# Reading a Nanobody Interface, Swap by Swap

The target, a polymerase nucleotidyl transferase domain-containing protein from the Terrabacteria group: MAKIQNMKRDEAIAILTTYHESLKGFGVKSLFIFGSVARNEARLDSDVDLLVEFDKPVGLFTFIRLQRYLESILGCSVDLGTPDSVKSYLQDSVFKDVIRAI

The starting binder, a nanobody: QLQLVESGGGLVQAGGSLRLSCTASGSVLRMGWFRQGPGKEREFVAYILWIAGATYYADSVKGRFTISRDNAKNTLYLQMNSLKSEDTAVYYCAARSLGSSSSFDVWGKGTRVTVSS

The site spans helices and loops. The target's helices supply I15 and the stretch from S72 to L74, while its loops supply I4, Q5, L44 and the stretch from G75 to S77. Residues are numbered sequentially along each chain, not by an antibody scheme.

All structures and binding changes here come from a computational model, and none is measured at the bench. Each round makes one swap in the template, the best nanobody so far.

## Round 1

Problem: Binder I51 rests against target S72 and I73. What does trimming it by one carbon, I51V, do?

Solution: The variant is more likely to bind, by the model, and becomes the template. V51 keeps both neighbors, touches target Y19 and hydrogen-bonds to it through the binder backbone. The shorter side chain probably lets the loop settle closer.

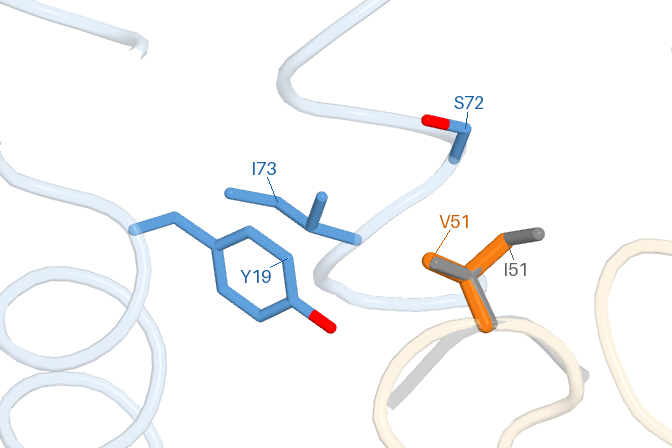
I51V, with the old side chain in gray, the new one in orange and target Y19, S72 and I73 in blue. Throughout, dashed lines are the polar contacts of just the one model drawn; the text goes by what most predictions agree on, which may be fewer bonds.

## Round 2

Problem: Small, polar binder S103 touches target L44. How does the hydrophobic swap S103I fare?

Solution: The model rates binding less likely, so serine stays. I103 touches target L44 and D45, and binder Y56 meets target E11, but binder R30 loses its hydrogen bond to the L44 backbone. Added bulk may disturb the fit around that loop.

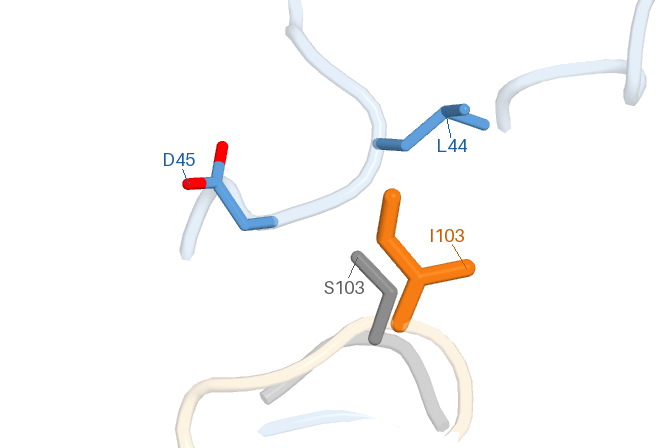
S103I beside target L44 and D45.

## Round 3

Problem: Binder R30 lies against target L44 and hydrogen-bonds to its backbone. What follows from R30N, a shorter, neutral side chain?

Solution: Predicted binding becomes far less likely, and R30 remains. The model cannot place this variant with confidence, so there are no new contacts to read. Asparagine plausibly lacks the reach for arginine's bond.

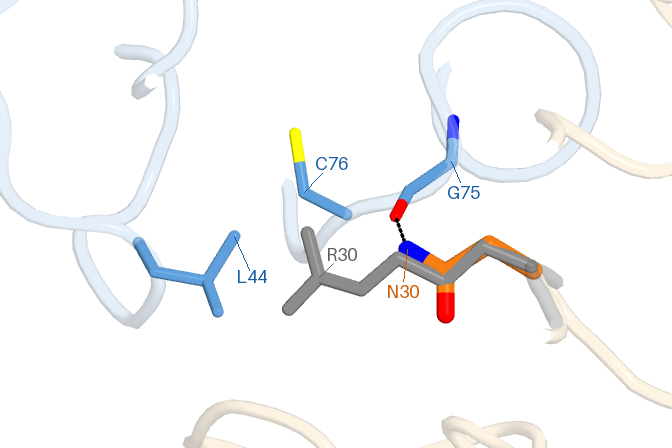
R30N with target L44, G75 and C76.

## Round 4

Problem: Return to binder S103, next to target L44. What happens with S103L, which branches farther from the backbone than isoleucine?

Solution: This variant is far less likely to bind, by the model, and is set aside. No reliable arrangement of the complex emerges. Both swaps here suggest a preference for something small and polar, though the contacts cannot explain why leucine costs more.

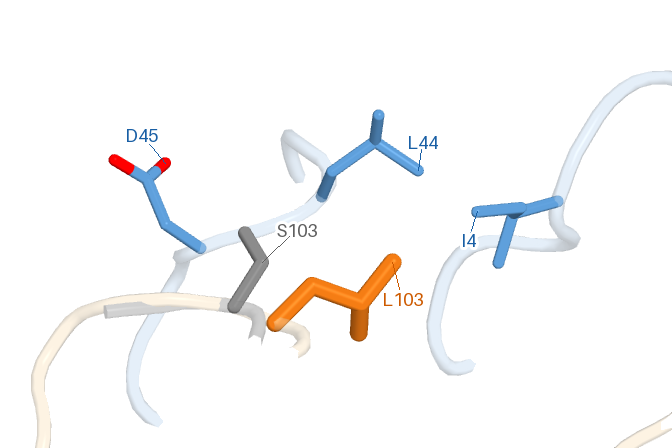
S103L with target I4, L44 and D45.

## Round 5

Problem: Binder R96 touches target C76 and hydrogen-bonds to target S77. R96K keeps the positive charge on a slimmer tip. What is the effect?

Solution: Binding is far more likely in the model, and the template now carries I51V/R96K. K96 retains the C76 contact but lacks the S77 bond, so the contacts do not explain the gain. Lysine may simply fit this loop more easily than arginine's broad guanidinium group.

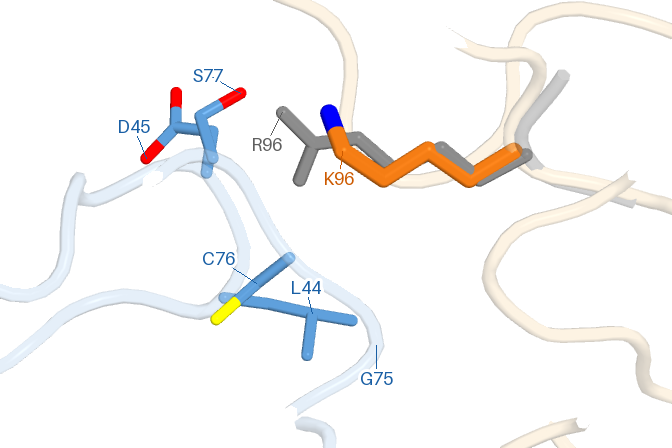
R96K with target L44, D45, G75, C76 and S77.

## Round 6

Problem: The methyl group of binder A52 meets target I15. What comes of enlarging it with A52V?

Solution: The modelled chance of binding falls, and alanine stays. V52 touches target I15, Y19 and I73, while binder V51 no longer rests against Y19. The larger residue seems to gain contacts at its neighbor's expense.

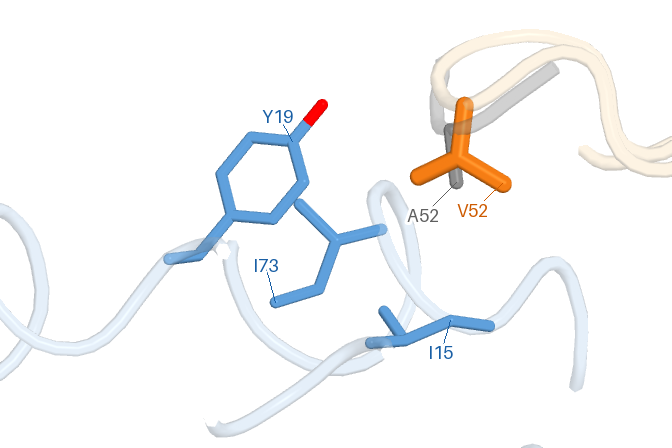
A52V among target I15, Y19 and I73.

## Round 7

Problem: With binder A52 still against target I15, how does the large aromatic ring of A52W compare?

Solution: It too is less likely to bind than the template, by the model, and is dropped. W52 spreads over target E11, A14, I15, T18 and Y19 and hydrogen-bonds to E11, while binder K96 gains a bond to target S77. However, binder L29 loses target C76, and binder V51 loses its packing against Y19. Making room for the ring probably shifts better-fitting parts of the interface.

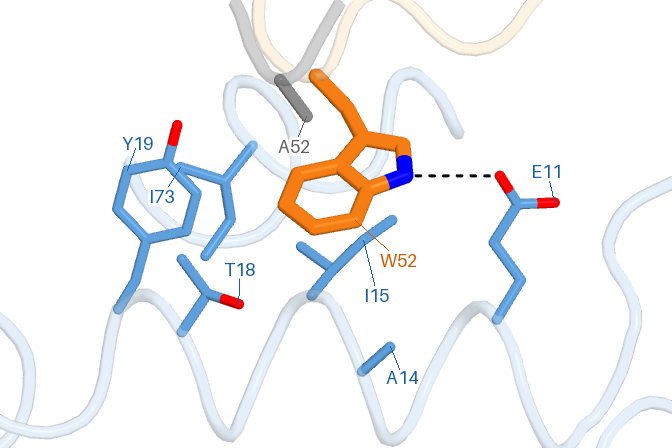
A52W with target E11, A14, I15, T18, Y19 and I73.

## Round 8

Problem: Binder S102 has no consistent partner on the target. What does adding a methyl group, S102T, do?

Solution: The model finds binding about as likely as before, and the template keeps serine. T102 also makes no lasting contact, which probably explains why this modest change matters so little.

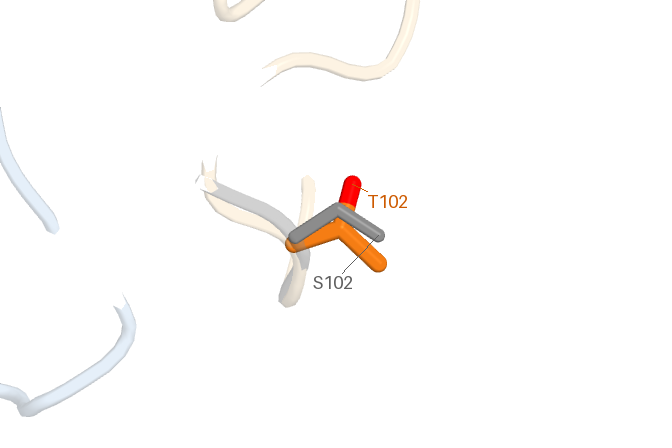
S102T, with no target residue near enough to be drawn.

## Round 9

Problem: A52R puts a long, charged side chain where binder A52 touches target I15. Which way does the prediction go?

Solution: The variant is far less likely to bind, by the model, and A52 is retained. Its position on the target is too uncertain to interpret. Valine, tryptophan and arginine together suggest limited room, and a charge beside hydrophobic I15 may add a further penalty.

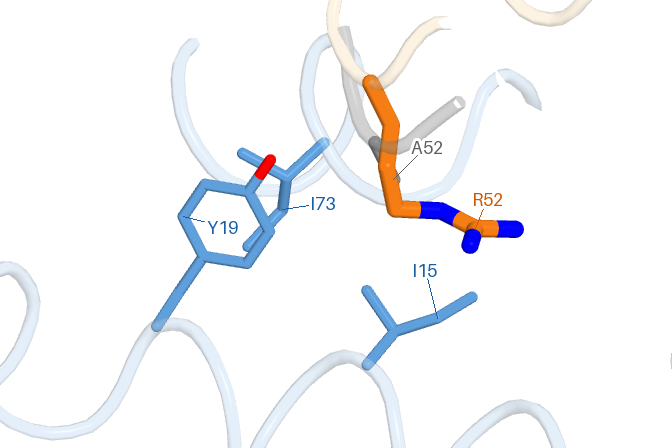
A52R with target I15, Y19 and I73.

## Round 10

Problem: Binder V51 sits among target Y19, S72 and I73. What does an aromatic ring do here, in V51Y?

Solution: The computed likelihood of binding drops sharply, so valine stays. Y51 touches the same residues, but binder A52 loses target I15. Since valine also outranks isoleucine, a compact side chain seems to seat this loop best.

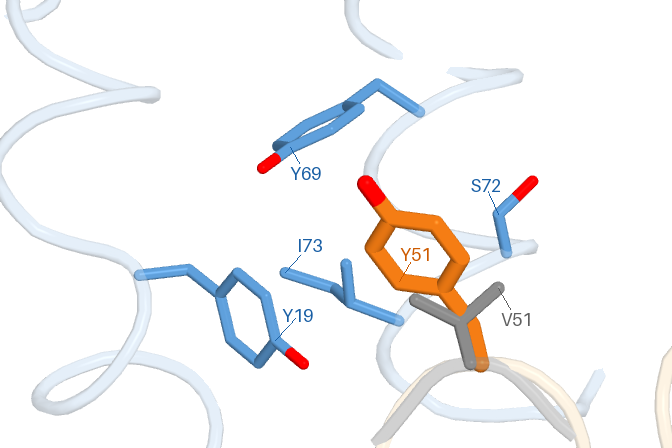
V51Y with target Y19, Y69, S72 and I73.

## Round 11

Problem: Binder K96 lies against target C76. K96M offers similar length without charge. How does it fare?

Solution: By the model, it is far less likely to bind, and lysine is kept. M96 still touches C76, but binder R30 loses its bond to the target L44 backbone. Lysine's amino group may matter, perhaps through longer-range attraction to target D45.

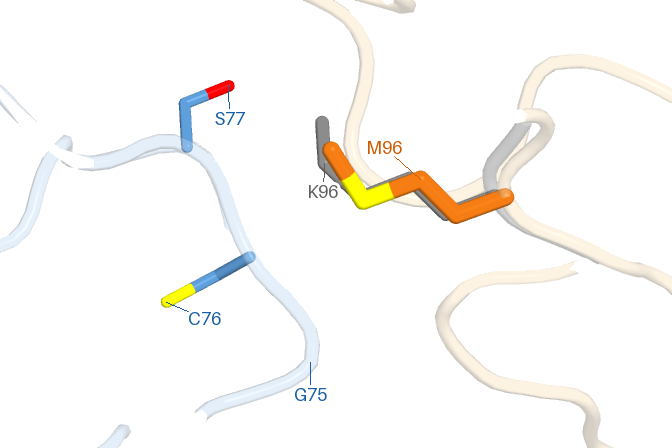
K96M beside target G75, C76 and S77.

## Round 12

Problem: The ring of binder F104 leans on target L44. What happens when F104R trades it for a positive charge?

Solution: Binding becomes much less likely in the model, and F104 stays. R104 finds no stable partner, and the losses spread: binder V51, A52 and S103 stop resting against target Y19, I15 and L44, respectively. The ring's hydrophobic contact probably helps orient the whole nanobody.

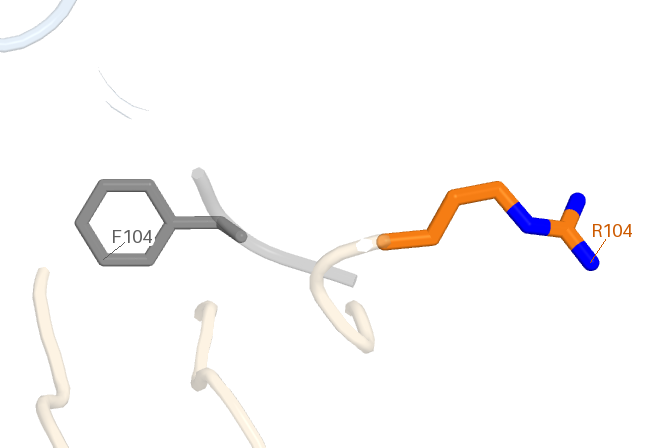
F104R, with the old binder laid onto the new pose and no target residue near enough to be drawn.

## Round 13

Problem: K96G removes the binder side chain that touches target C76 and frees the backbone. What results?

Solution: The model judges this variant far less likely to bind, leaving the template unchanged. G96 has no persistent target contact, and binder R30 no longer lies against target L44. Taken with arginine and methionine, this suggests that the position needs reach, charge and a narrow tip together.

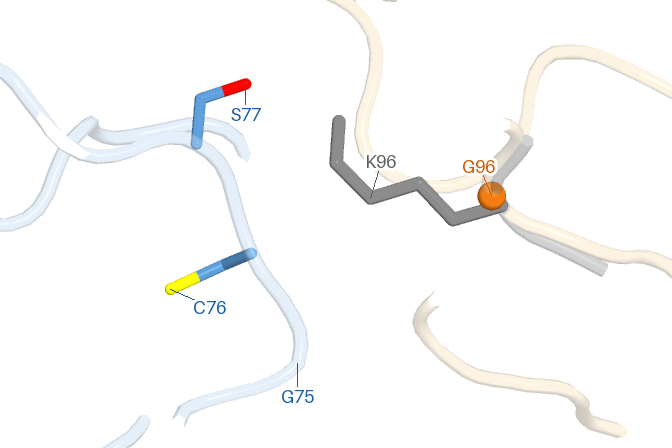
K96G with target G75, C76 and S77.

## Round 14

Problem: Binder L29 covers target G75 and C76. How does the smaller, polar L29S compare?

Solution: Its predicted chance of binding is far lower, so leucine remains. S29 touches only G75, and binder R30 loses its bond to the target L44 backbone. Glycine leaves the target's backbone exposed, and leucine may both cover that surface and steady R30.

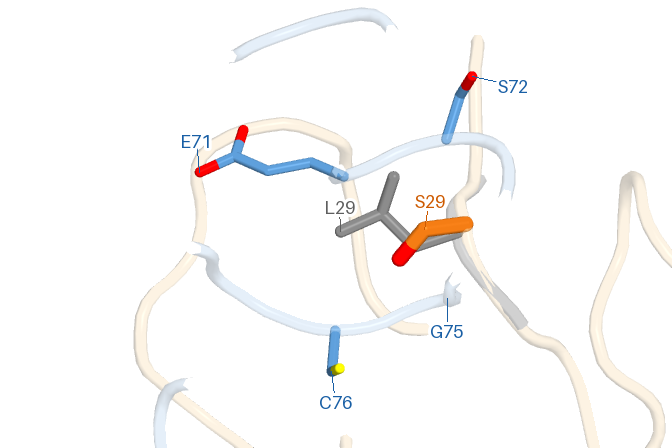
L29S with target E71, S72, G75 and C76.

## Round 15

Problem: Binder L98 makes no sustained contact with the target. What does an amide side chain, L98Q, do there?

Solution: The variant is more likely to bind, by the model, and the template becomes I51V/R96K/L98Q. Q98 lies against target R68 and hydrogen-bonds to its backbone and to target E71. An amide can donate and accept hydrogen bonds, which likely suits this charged stretch of helix better than leucine's hydrocarbon.

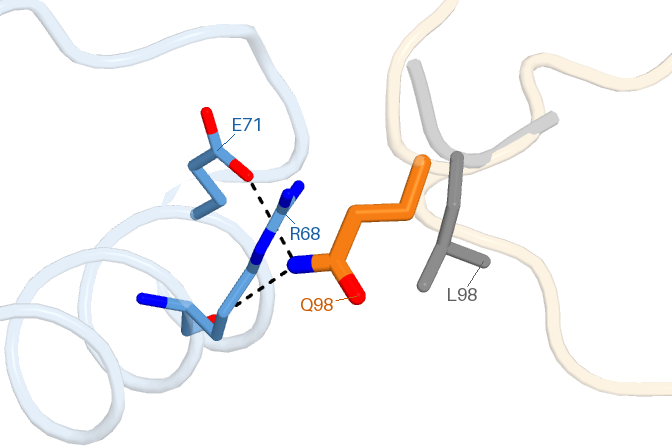
L98Q beside target R68 and E71.

## Round 16

Problem: In this template, binder L49 only grazes target M7, I15, L74 and G75. What is the effect of a negative charge, L49D?

Solution: Modelled binding is far less likely, and leucine stays. The variant cannot be placed reliably on the target. A carboxylate probably pays heavily for shedding water in these largely nonpolar surroundings, however light leucine's contacts look.

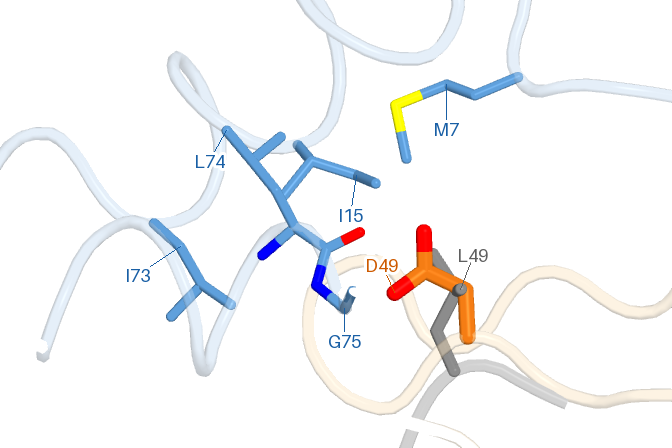
L49D, with the variant laid onto the earlier design's pose near target M7, I15, I73, L74 and G75.

## Round 17

Problem: Binder R30 touches target L44 and bonds to its backbone. What about R30Y, a large ring tipped with a hydroxyl?

Solution: The model makes this variant much less likely to bind, so arginine is kept. Y30 touches target L44 and G75 but lacks the backbone bond. Binder F104 gains target I4, yet binder Y47 loses L44, binder K96 loses target C76, and binder Q98 loses its bond to the target R68 backbone. Neither asparagine nor tyrosine appears able to replace arginine's long, flexible hydrogen-bond donor.

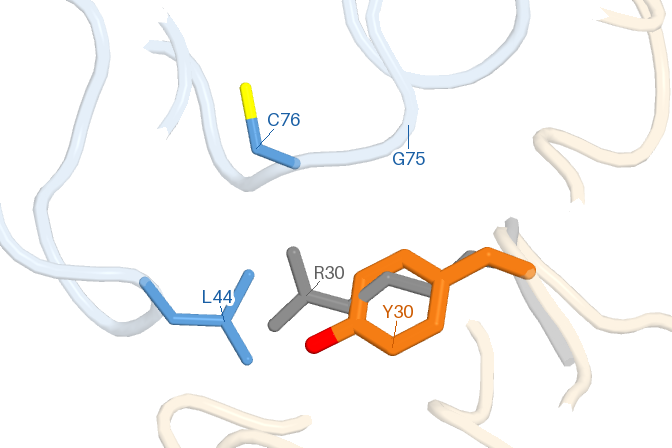
R30Y with target L44, G75 and C76.

## What the target wants

The best design in the series carries I51V/R96K/L98Q and is far more likely to bind than the start, by the model, with a confidently predicted interface.

Its sequence: QLQLVESGGGLVQAGGSLRLSCTASGSVLRMGWFRQGPGKEREFVAYILWVAGATYYADSVKGRFTISRDNAKNTLYLQMNSLKSEDTAVYYCAAKSQGSSSSFDVWGKGTRVTVSS

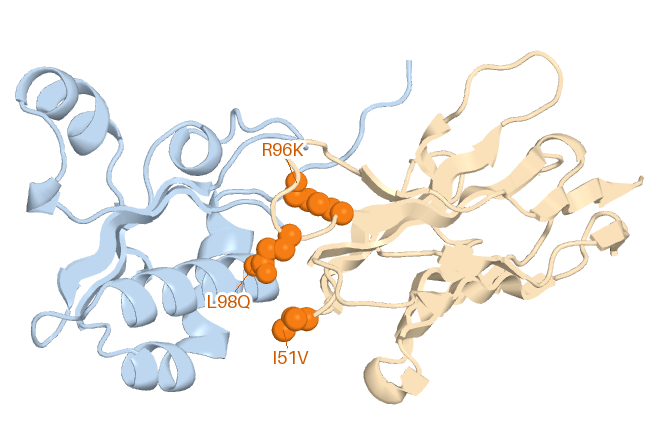
The whole final complex, with the target in pale blue, the binder in pale orange and the I51V/R96K/L98Q side chains as orange spheres.

Around target L44, the predictions favor a binder with arginine at 30 to bond to the backbone, phenylalanine at 104 for hydrophobic contact and a small serine at 103. Along target G75 and C76, they favor leucine at binder position 29 and lysine at 96, where arginine, methionine and glycine all rank far lower.

Against the helical patch of target I15, Y19, S72 and I73, they favor compact nonpolar residues, binder V51 and A52, with L49 nearby. Target R68 and E71 suit a polar partner, binder Q98. Binder F44, Y47 and Y56 meet the target's N-terminal region, though no swap tests them.

The predictions disfavor extra bulk at binder positions 51, 52 and 103, aspartate at 49, arginine at 52 or 104, and short polar replacements at 29 and 30. Above all, they favor side chains that fit their own patch while leaving their neighbors' contacts intact.